# A Nanobody Against a GNAT Family Acetyltransferase

A phenylalanine on one helix of the target, a GNAT family acetyltransferase, was the landmark of this site, lying among aromatic and aliphatic side chains of the starting nanobody. All structures and binding outcomes described here were computed predictions rather than measurements.

Target sequence: MDIRKKSETISLQKLREKLKDDDFIEEKILKTFRSRDRNSIEDFLHNKAIDFEKKSLSATHIIYNKEGTEILGYFTFANKSLIIEKENFLSLSKTQQKRFSQSGRKLKDGSYVVNSFLLAQIGKNYNISDKNMITGNEIISQAHELLLIVKKIINTKYLWLECEDNSSLIRFYSNYGFNLIKKFSSENKLKTMILRLDNF

Starting binder sequence: QWQLVESGGGLVQAGGSLRLSCTASGFTSRILFTGWYRQTAGNEREWVALIDPKGRKFYADSVKGRFTISRDNAKNTVYLQMNSLKPEDTAVYYCTAIRIGPGFNIDQYWGQGTPVTVSS

Folding the sequences together gives this model.
Amino acid sequence: MDIRKKSETISLQKLREKLKDDDFIEEKILKTFRSRDRNSIEDFLHNKAIDFEKKSLSATHIIYNKEGTEILGYFTFANKSLIIEKENFLSLSKTQQKRFSQSGRKLKDGSYVVNSFLLAQIGKNYNISDKNMITGNEIISQAHELLLIVKKIINTKYLWLECEDNSSLIRFYSNYGFNLIKKFSSENKLKTMILRLDNF
Amino acid sequence: QWQLVESGGGLVQAGGSLRLSCTASGFTSRILFTGWYRQTAGNEREWVALIDPKGRKFYADSVKGRFTISRDNAKNTVYLQMNSLKPEDTAVYYCTAIRIGPGFNIDQYWGQGTPVTVSS
Repeated sequence: MDIRKKSETISLQKLREKLKDDDFIEEKILKTFRSRDRNSIEDFLHNKAIDFEKKSLSATHIIYNKEGTEILGYFTFANKSLIIEKENFLSLSKTQQKRFSQSGRKLKDGSYVVNSFLLAQIGKNYNISDKNMITGNEIISQAHELLLIVKKIINTKYLWLECEDNSSLIRFYSNYGFNLIKKFSSENKLKTMILRLDNF
Repeated sequence: QWQLVESGGGLVQAGGSLRLSCTASGFTSRILFTGWYRQTAGNEREWVALIDPKGRKFYADSVKGRFTISRDNAKNTVYLQMNSLKPEDTAVYYCTAIRIGPGFNIDQYWGQGTPVTVSS
């Protein structure tokens, strides 16, 4: 444990198992979270996270300060492997093509399934004083550390996400270590970024 | 060592009052909630009242307005003041503490329970 760590992360599923009252958790705990602009990140935690957890569609993790007094942020994983269409795969660099081929399988239509985890949601809580706020890097670091633990059991090399085509967001994730998959646009104009999980 | 010790249970007539106490030892930080659950015969334990580190108080609908939870941090003690007691409040009352555990876990601790009987 890092003695200078300012936060502790907990599983929403474990919280549900201990409190045994989903309405209490949703109304009194999760709804204390605020996004900057009352956006879909807030809506997911407030209105969808419990249901998705019950249906095993996602796994949500809540970041508390060490004192247990404030939610600092949250992140959500989903079980969805990245599928790269044939044309998008061929547009990757030769180095990327080699790496993905080694960590996935080719489908009959020429698409590639990359063994990976989806970071489906990531959010910072703006309902706390600025000096106590967590950084985006700290949230990603928590999610990354958790996946390094999971990787020891399920040997999967990649974490992926989709973000809006926004240069600041792409730069933020790139600075952390995600790589943009160029020419890979979904129907929703989202950009796909991928992180190689390290071996430890 | 983590310990929760309850006191204050007993037999009381309907309309009466009791005050439960729970003293914690060994507890330090990372507490999410402390408070009270109760269990009637043939049923699962249900929460009654919880208090968080900011002092926010939460009550089950069945006891709201009649029960009051409070905390004395200097004595590491949580109280449940039970007023206007009804026969339906008859149960074993358990003190609990819920804290952030290691490795993304939540730990929950229980007292031994204190019986409360409300006679008609």

With residues numbered sequentially along each chain, that landmark was target Phe24. Each variant made one swap in the baseline, the best design up to that point.

## The Phe24 patch and the CDR1 contacts

Bearing the F33N swap, the binder was predicted to bind less strongly than the starting baseline. Its CDR1 residue Phe33 had rested against target Phe24 and Ile29, whereas the asparagine variant could not be placed reliably. A small polar amide was probably a poor substitute for a ring beside these hydrophobic residues.

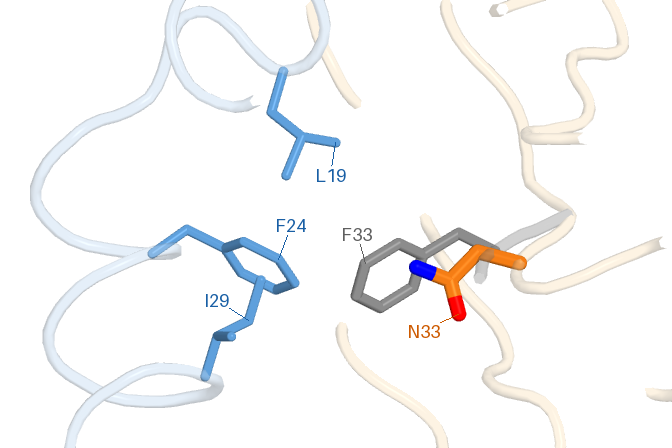
The F33N swap, overlaid on the earlier pose, with the old side chain in gray, the new one in orange, and target Leu19, Phe24 and Ile29 in blue. The close-ups each come from a single predicted structure, whose polar contacts are dashed; only those that persist from model to model count as bonds in the text.

For R30N, the prediction was weakened binding. Arg30 in CDR1 had lain against target Glu8 and formed a salt bridge with it. The variant had no trustworthy pose, but a short, neutral asparagine could not have kept that charge pair, which may explain the loss.

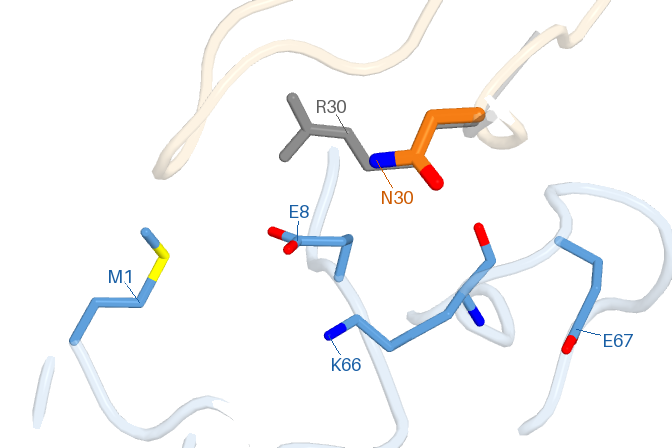
The R30N swap with target Met1, Glu8, Lys66 and Glu67.

Carrying L32K, the modelled complex appeared less stable than the baseline. Binder Leu32 had leaned on target Tyr64, and with lysine the binding geometry became uncertain. Partly burying a charge where leucine had met an aromatic ring was a plausible cost.

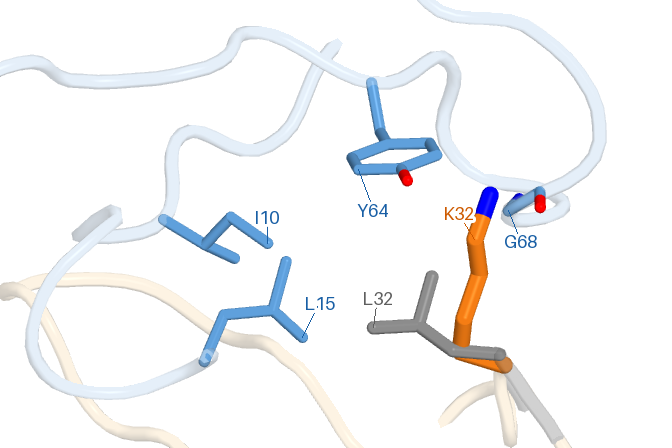
The L32K swap, overlaid on the earlier pose, with target Ile10, Leu15, Tyr64 and Gly68.

With F58Y installed, the nanobody was expected to be an equivalent binder, and the baseline stood. Tyrosine at this CDR2 position met target Phe24 and Lys28 as phenylalanine had, suggesting that the shared ring mattered more than the hydroxyl. Elsewhere, binder Arg56 gained a hydrogen bond to the backbone of target Thr69 and binder Phe104 reached target Ile149, without net benefit.

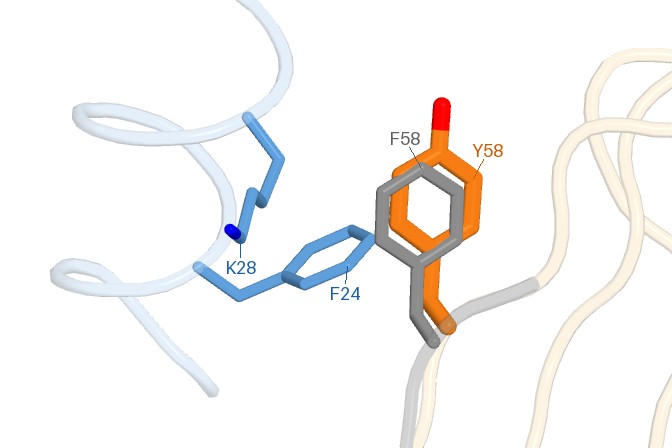
The F58Y swap with target Phe24 and Lys28.

Bearing L50F, the binder was predicted to hold the target less strongly. Leu50 in CDR2 had sat against target Phe24, and no dependable pose emerged with phenylalanine. Because binder Phe33, Trp47 and Phe58 already surrounded that target ring, there may have been no room for a larger, stiffer side chain.

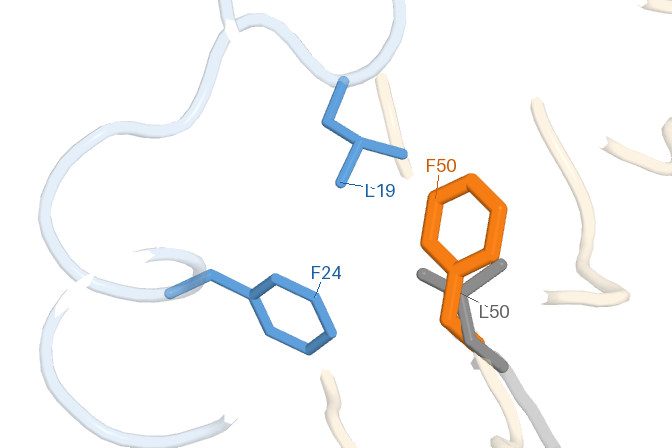
The L50F swap with target Leu19 and Phe24.

For L32V, computed binding weakened relative to the baseline. The variant's placement was uncertain, but the shorter valine may have failed to reach target Tyr64 as leucine had. Taken with the lysine result, this suggested that the position needed both length and hydrophobic character.

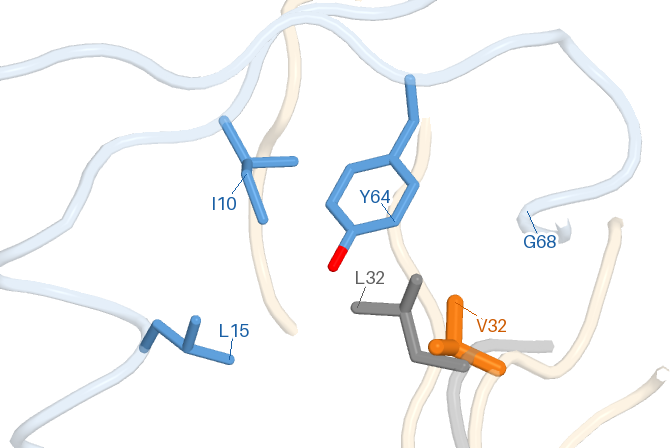
The L32V swap, overlaid on the earlier pose, with target Ile10, Leu15, Tyr64 and Gly68.

Carrying F58R, the complex was predicted to be less stable, so the starting design remained the baseline. Binder Phe58 had covered target Phe24 and Lys28, while arginine gave no convincing arrangement. Loss of the ring was a likely cause, perhaps compounded by a positive charge near the target lysine.

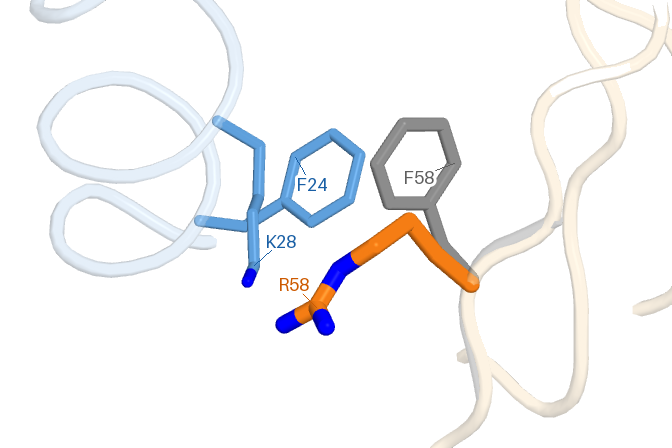
The F58R swap, overlaid on the earlier pose, with target Phe24 and Lys28.

## CDR2 and the target loop around Thr69

With P53G installed, the nanobody was predicted to be a far superior binder, and it became the baseline. Binder Pro53 had pressed against target Thr69, which glycine only grazed. However, binder Leu32 now met target Gly68, binder Lys54 settled against target Glu70, and binder Arg56 formed a hydrogen bond to the backbone of target Lys28. Proline restricts a backbone and glycine frees it, so the swap probably let neighboring residues seat themselves better.

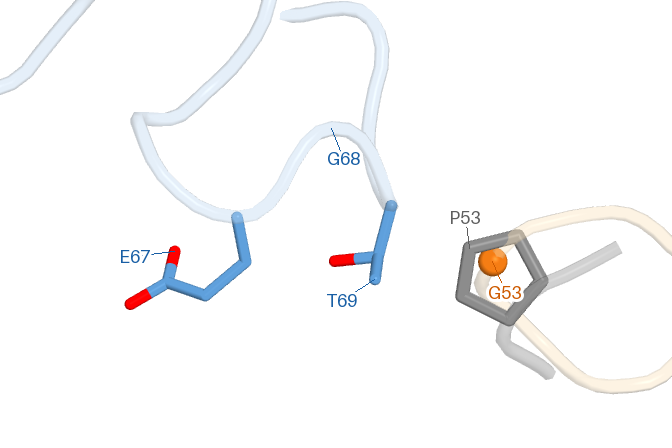
The P53G swap with target Glu67, Gly68 and Thr69.

Bearing F58I, the binder was expected to bind far less strongly than the new baseline. The ring that had met target Phe24 and Lys28 was gone, and the variant could not be positioned with confidence. Hydrophobicity alone seemed insufficient, perhaps because branched isoleucine lacks a broad, flat face.

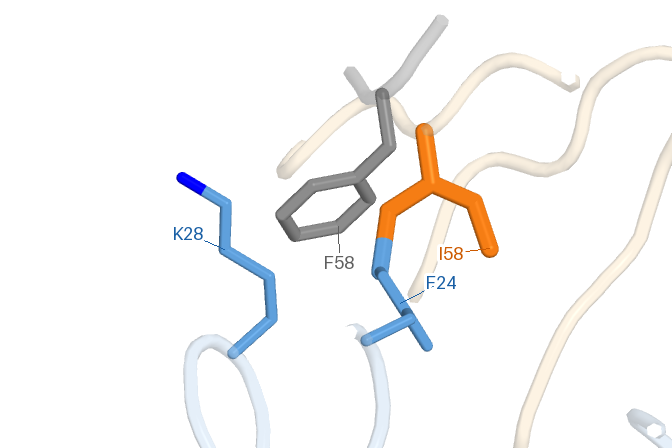
The F58I swap with target Phe24 and Lys28.

For K54R, predicted binding was essentially unchanged, and lysine was retained. Arginine kept the contact with target Thr69 and the salt bridge to target Glu70, though it no longer nestled against the glutamate. Either positive side chain apparently served.

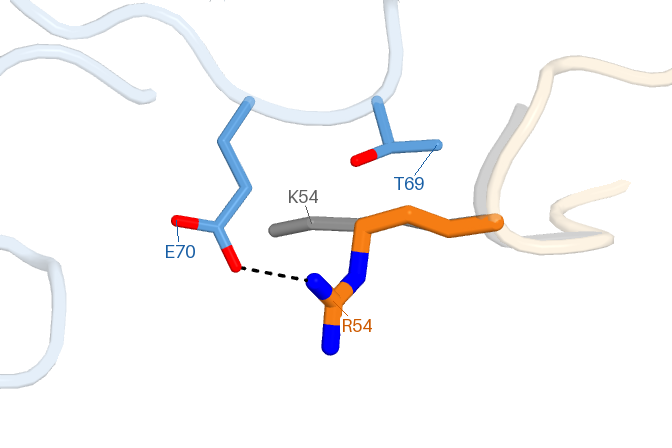
The K54R swap with target Thr69 and Glu70.

Carrying I31F, the modelled complex appeared as stable as the baseline, which stayed in place. Ile31 in CDR1 had only brushed target Glu67 and Gly68, and phenylalanine found no lasting partner. A hydrogen bond appeared between binder Tyr37 and the backbone of target Leu19 but brought no overall gain.

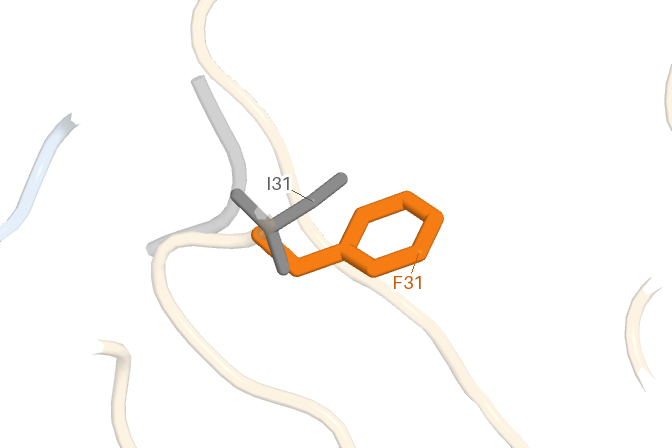
The I31F swap, with no target residue close enough to be drawn.

## The CDR3 contacts and the surrounding loops

With I106V installed, the nanobody was expected to be a superior binder, and the swap joined P53G in the baseline. Valine at this CDR3 position touched target Ile10, Lys14, Leu15 and Lys18, just as isoleucine had, so the contacts did not explain the gain. A side chain one carbon smaller may simply have fitted more easily between the target's strand and helix.

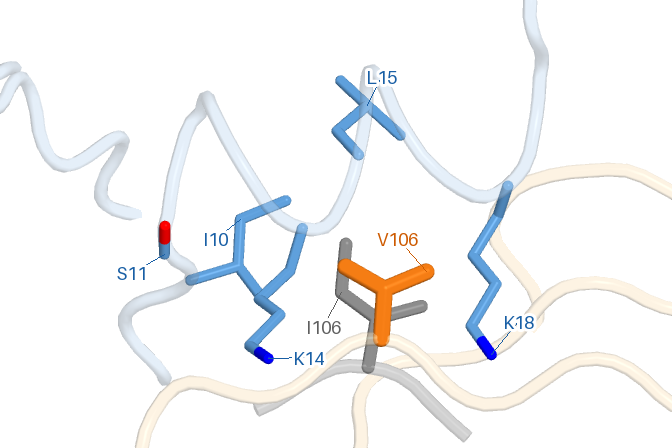
The I106V swap with target Ile10, Ser11, Lys14, Leu15 and Lys18.

Bearing F58E, the binder was predicted to bind far less strongly. Glutamate still touched target Phe24 and Lys28 and even formed a salt bridge with the lysine. That charge pair apparently could not repay the loss of the ring, an inference consistent with tyrosine being the only tolerated replacement.

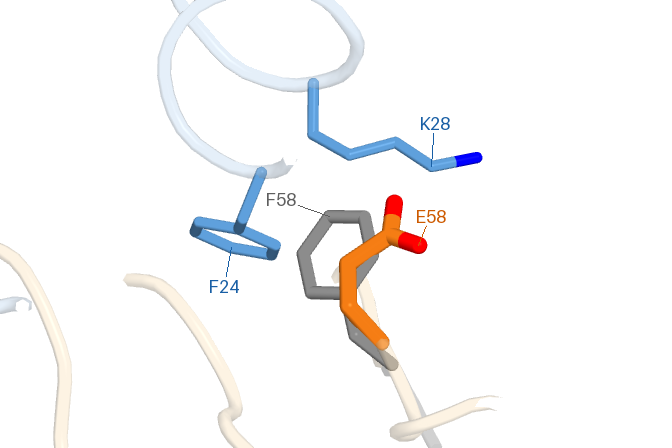
The F58E swap with target Phe24 and Lys28.

For K57L, computed binding was about the same, and the swap was not kept. Neither lysine nor leucine at this CDR2 position engaged the target consistently, which probably explained why removing a charge mattered so little.

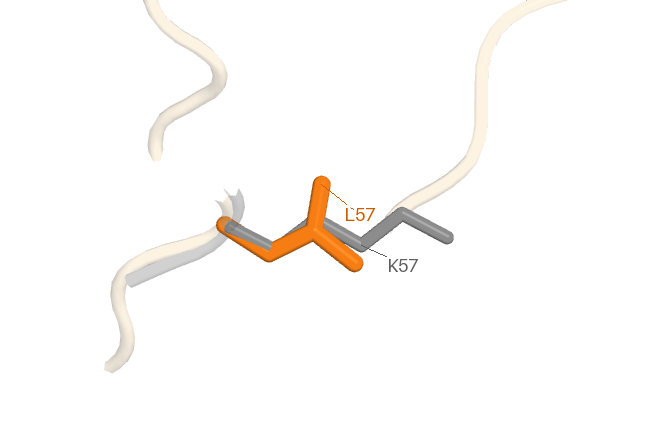
The K57L swap, with no target residue close enough to be drawn.

Carrying S29P, the predicted complex appeared as stable as the baseline, so serine stayed. This CDR1 position made no sustained contact with the target before or after. The loop seemed to accept a stiffer backbone here without profiting from it.

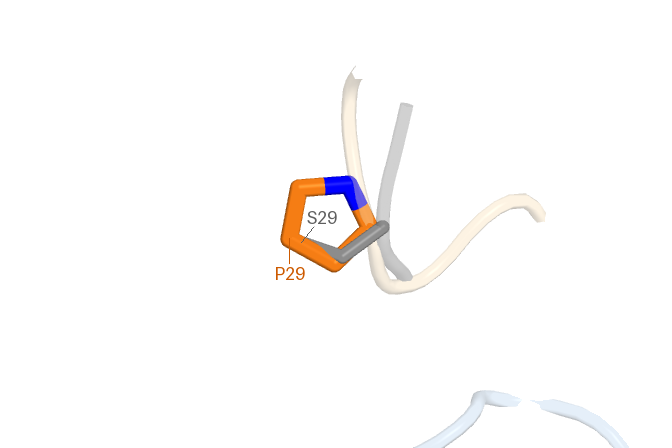
The S29P swap, with no target residue close enough to be drawn.

With V106W installed, the nanobody was predicted to be a far inferior binder. Its Val106 had fitted among target Ile10, Lys14, Leu15 and Lys18, whereas tryptophan left no reliable pose. The bulky indole probably overfilled a space in which valine had already outperformed isoleucine.

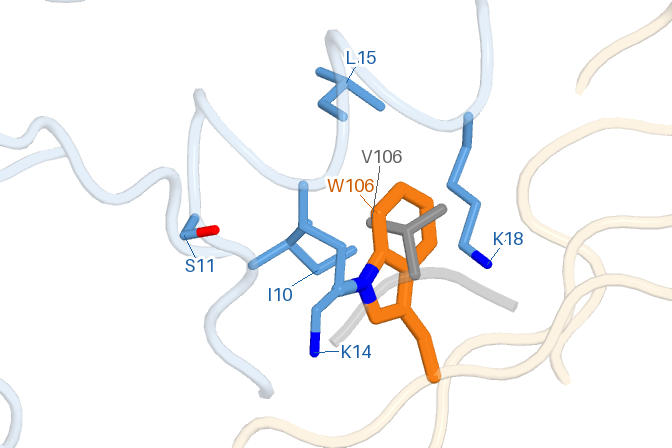
The V106W swap with target Ile10, Ser11, Lys14, Leu15 and Lys18.

Bearing I98L, the binder was expected to bind with about unchanged strength, and isoleucine was retained. Leucine preserved this CDR3 position's contact with target Leu19, suggesting that either aliphatic shape suited it. Elsewhere, binder Phe104 gained a contact with target Ile10, while binder Phe33 lost one that the baseline made with target Leu19.

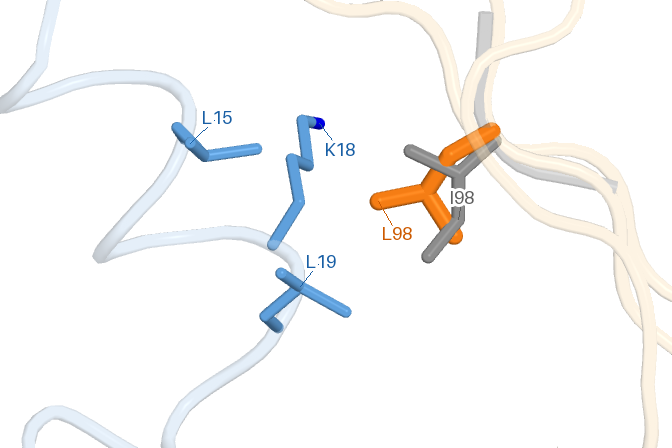
The I98L swap with target Leu15, Lys18 and Leu19.

For I31S, the prediction was little change in binding, and the baseline stood. Serine skimmed target Glu67 and Gly68 as lightly as isoleucine had. Since both a small polar residue and a large aromatic one were tolerated, this side chain probably contributed little.

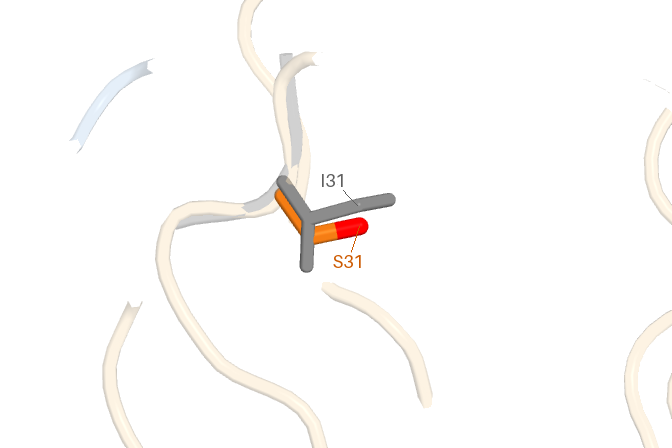
The I31S swap, with no target residue close enough to be drawn.

## The interface as a whole

The best design carried P53G and I106V. It was predicted to bind far better than the start, and its interface was modelled with confidence.

Final binder sequence: QWQLVESGGGLVQAGGSLRLSCTASGFTSRILFTGWYRQTAGNEREWVALIDGKGRKFYADSVKGRFTISRDNAKNTVYLQMNSLKPEDTAVYYCTAIRIGPGFNVDQYWGQGTPVTVSS

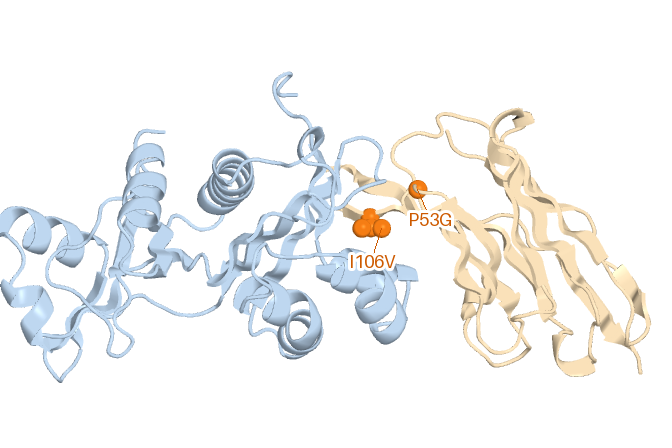
The whole final complex, with the target in pale blue, the binder in pale orange, and the P53G and I106V swaps as orange spheres.

The predictions favored a hydrophobic collar around target Phe24, formed by binder Phe33, Trp47, Leu50 and an aromatic ring, phenylalanine or tyrosine, at position 58. Beyond it, they favored binder Arg30 opposite target Glu8, binder Leu32 against target Tyr64, and a positive side chain at binder position 54 for target Glu70, with a flexible glycine at 53. In CDR3, a compact valine suited position 106, and either isoleucine or leucine suited 98. Binder Ile100 and Phe104 also lined the interface but, like Trp47, were never varied.

The binder swaps that the predictions disfavored were those that removed the ring at 33 or 58, even in exchange for a salt bridge at 58, added bulk at 50 or 106, shortened or charged Leu32, or gave up the charge of Arg30. Binder positions 29, 31 and 57 tolerated the swaps tried but offered no predicted gain.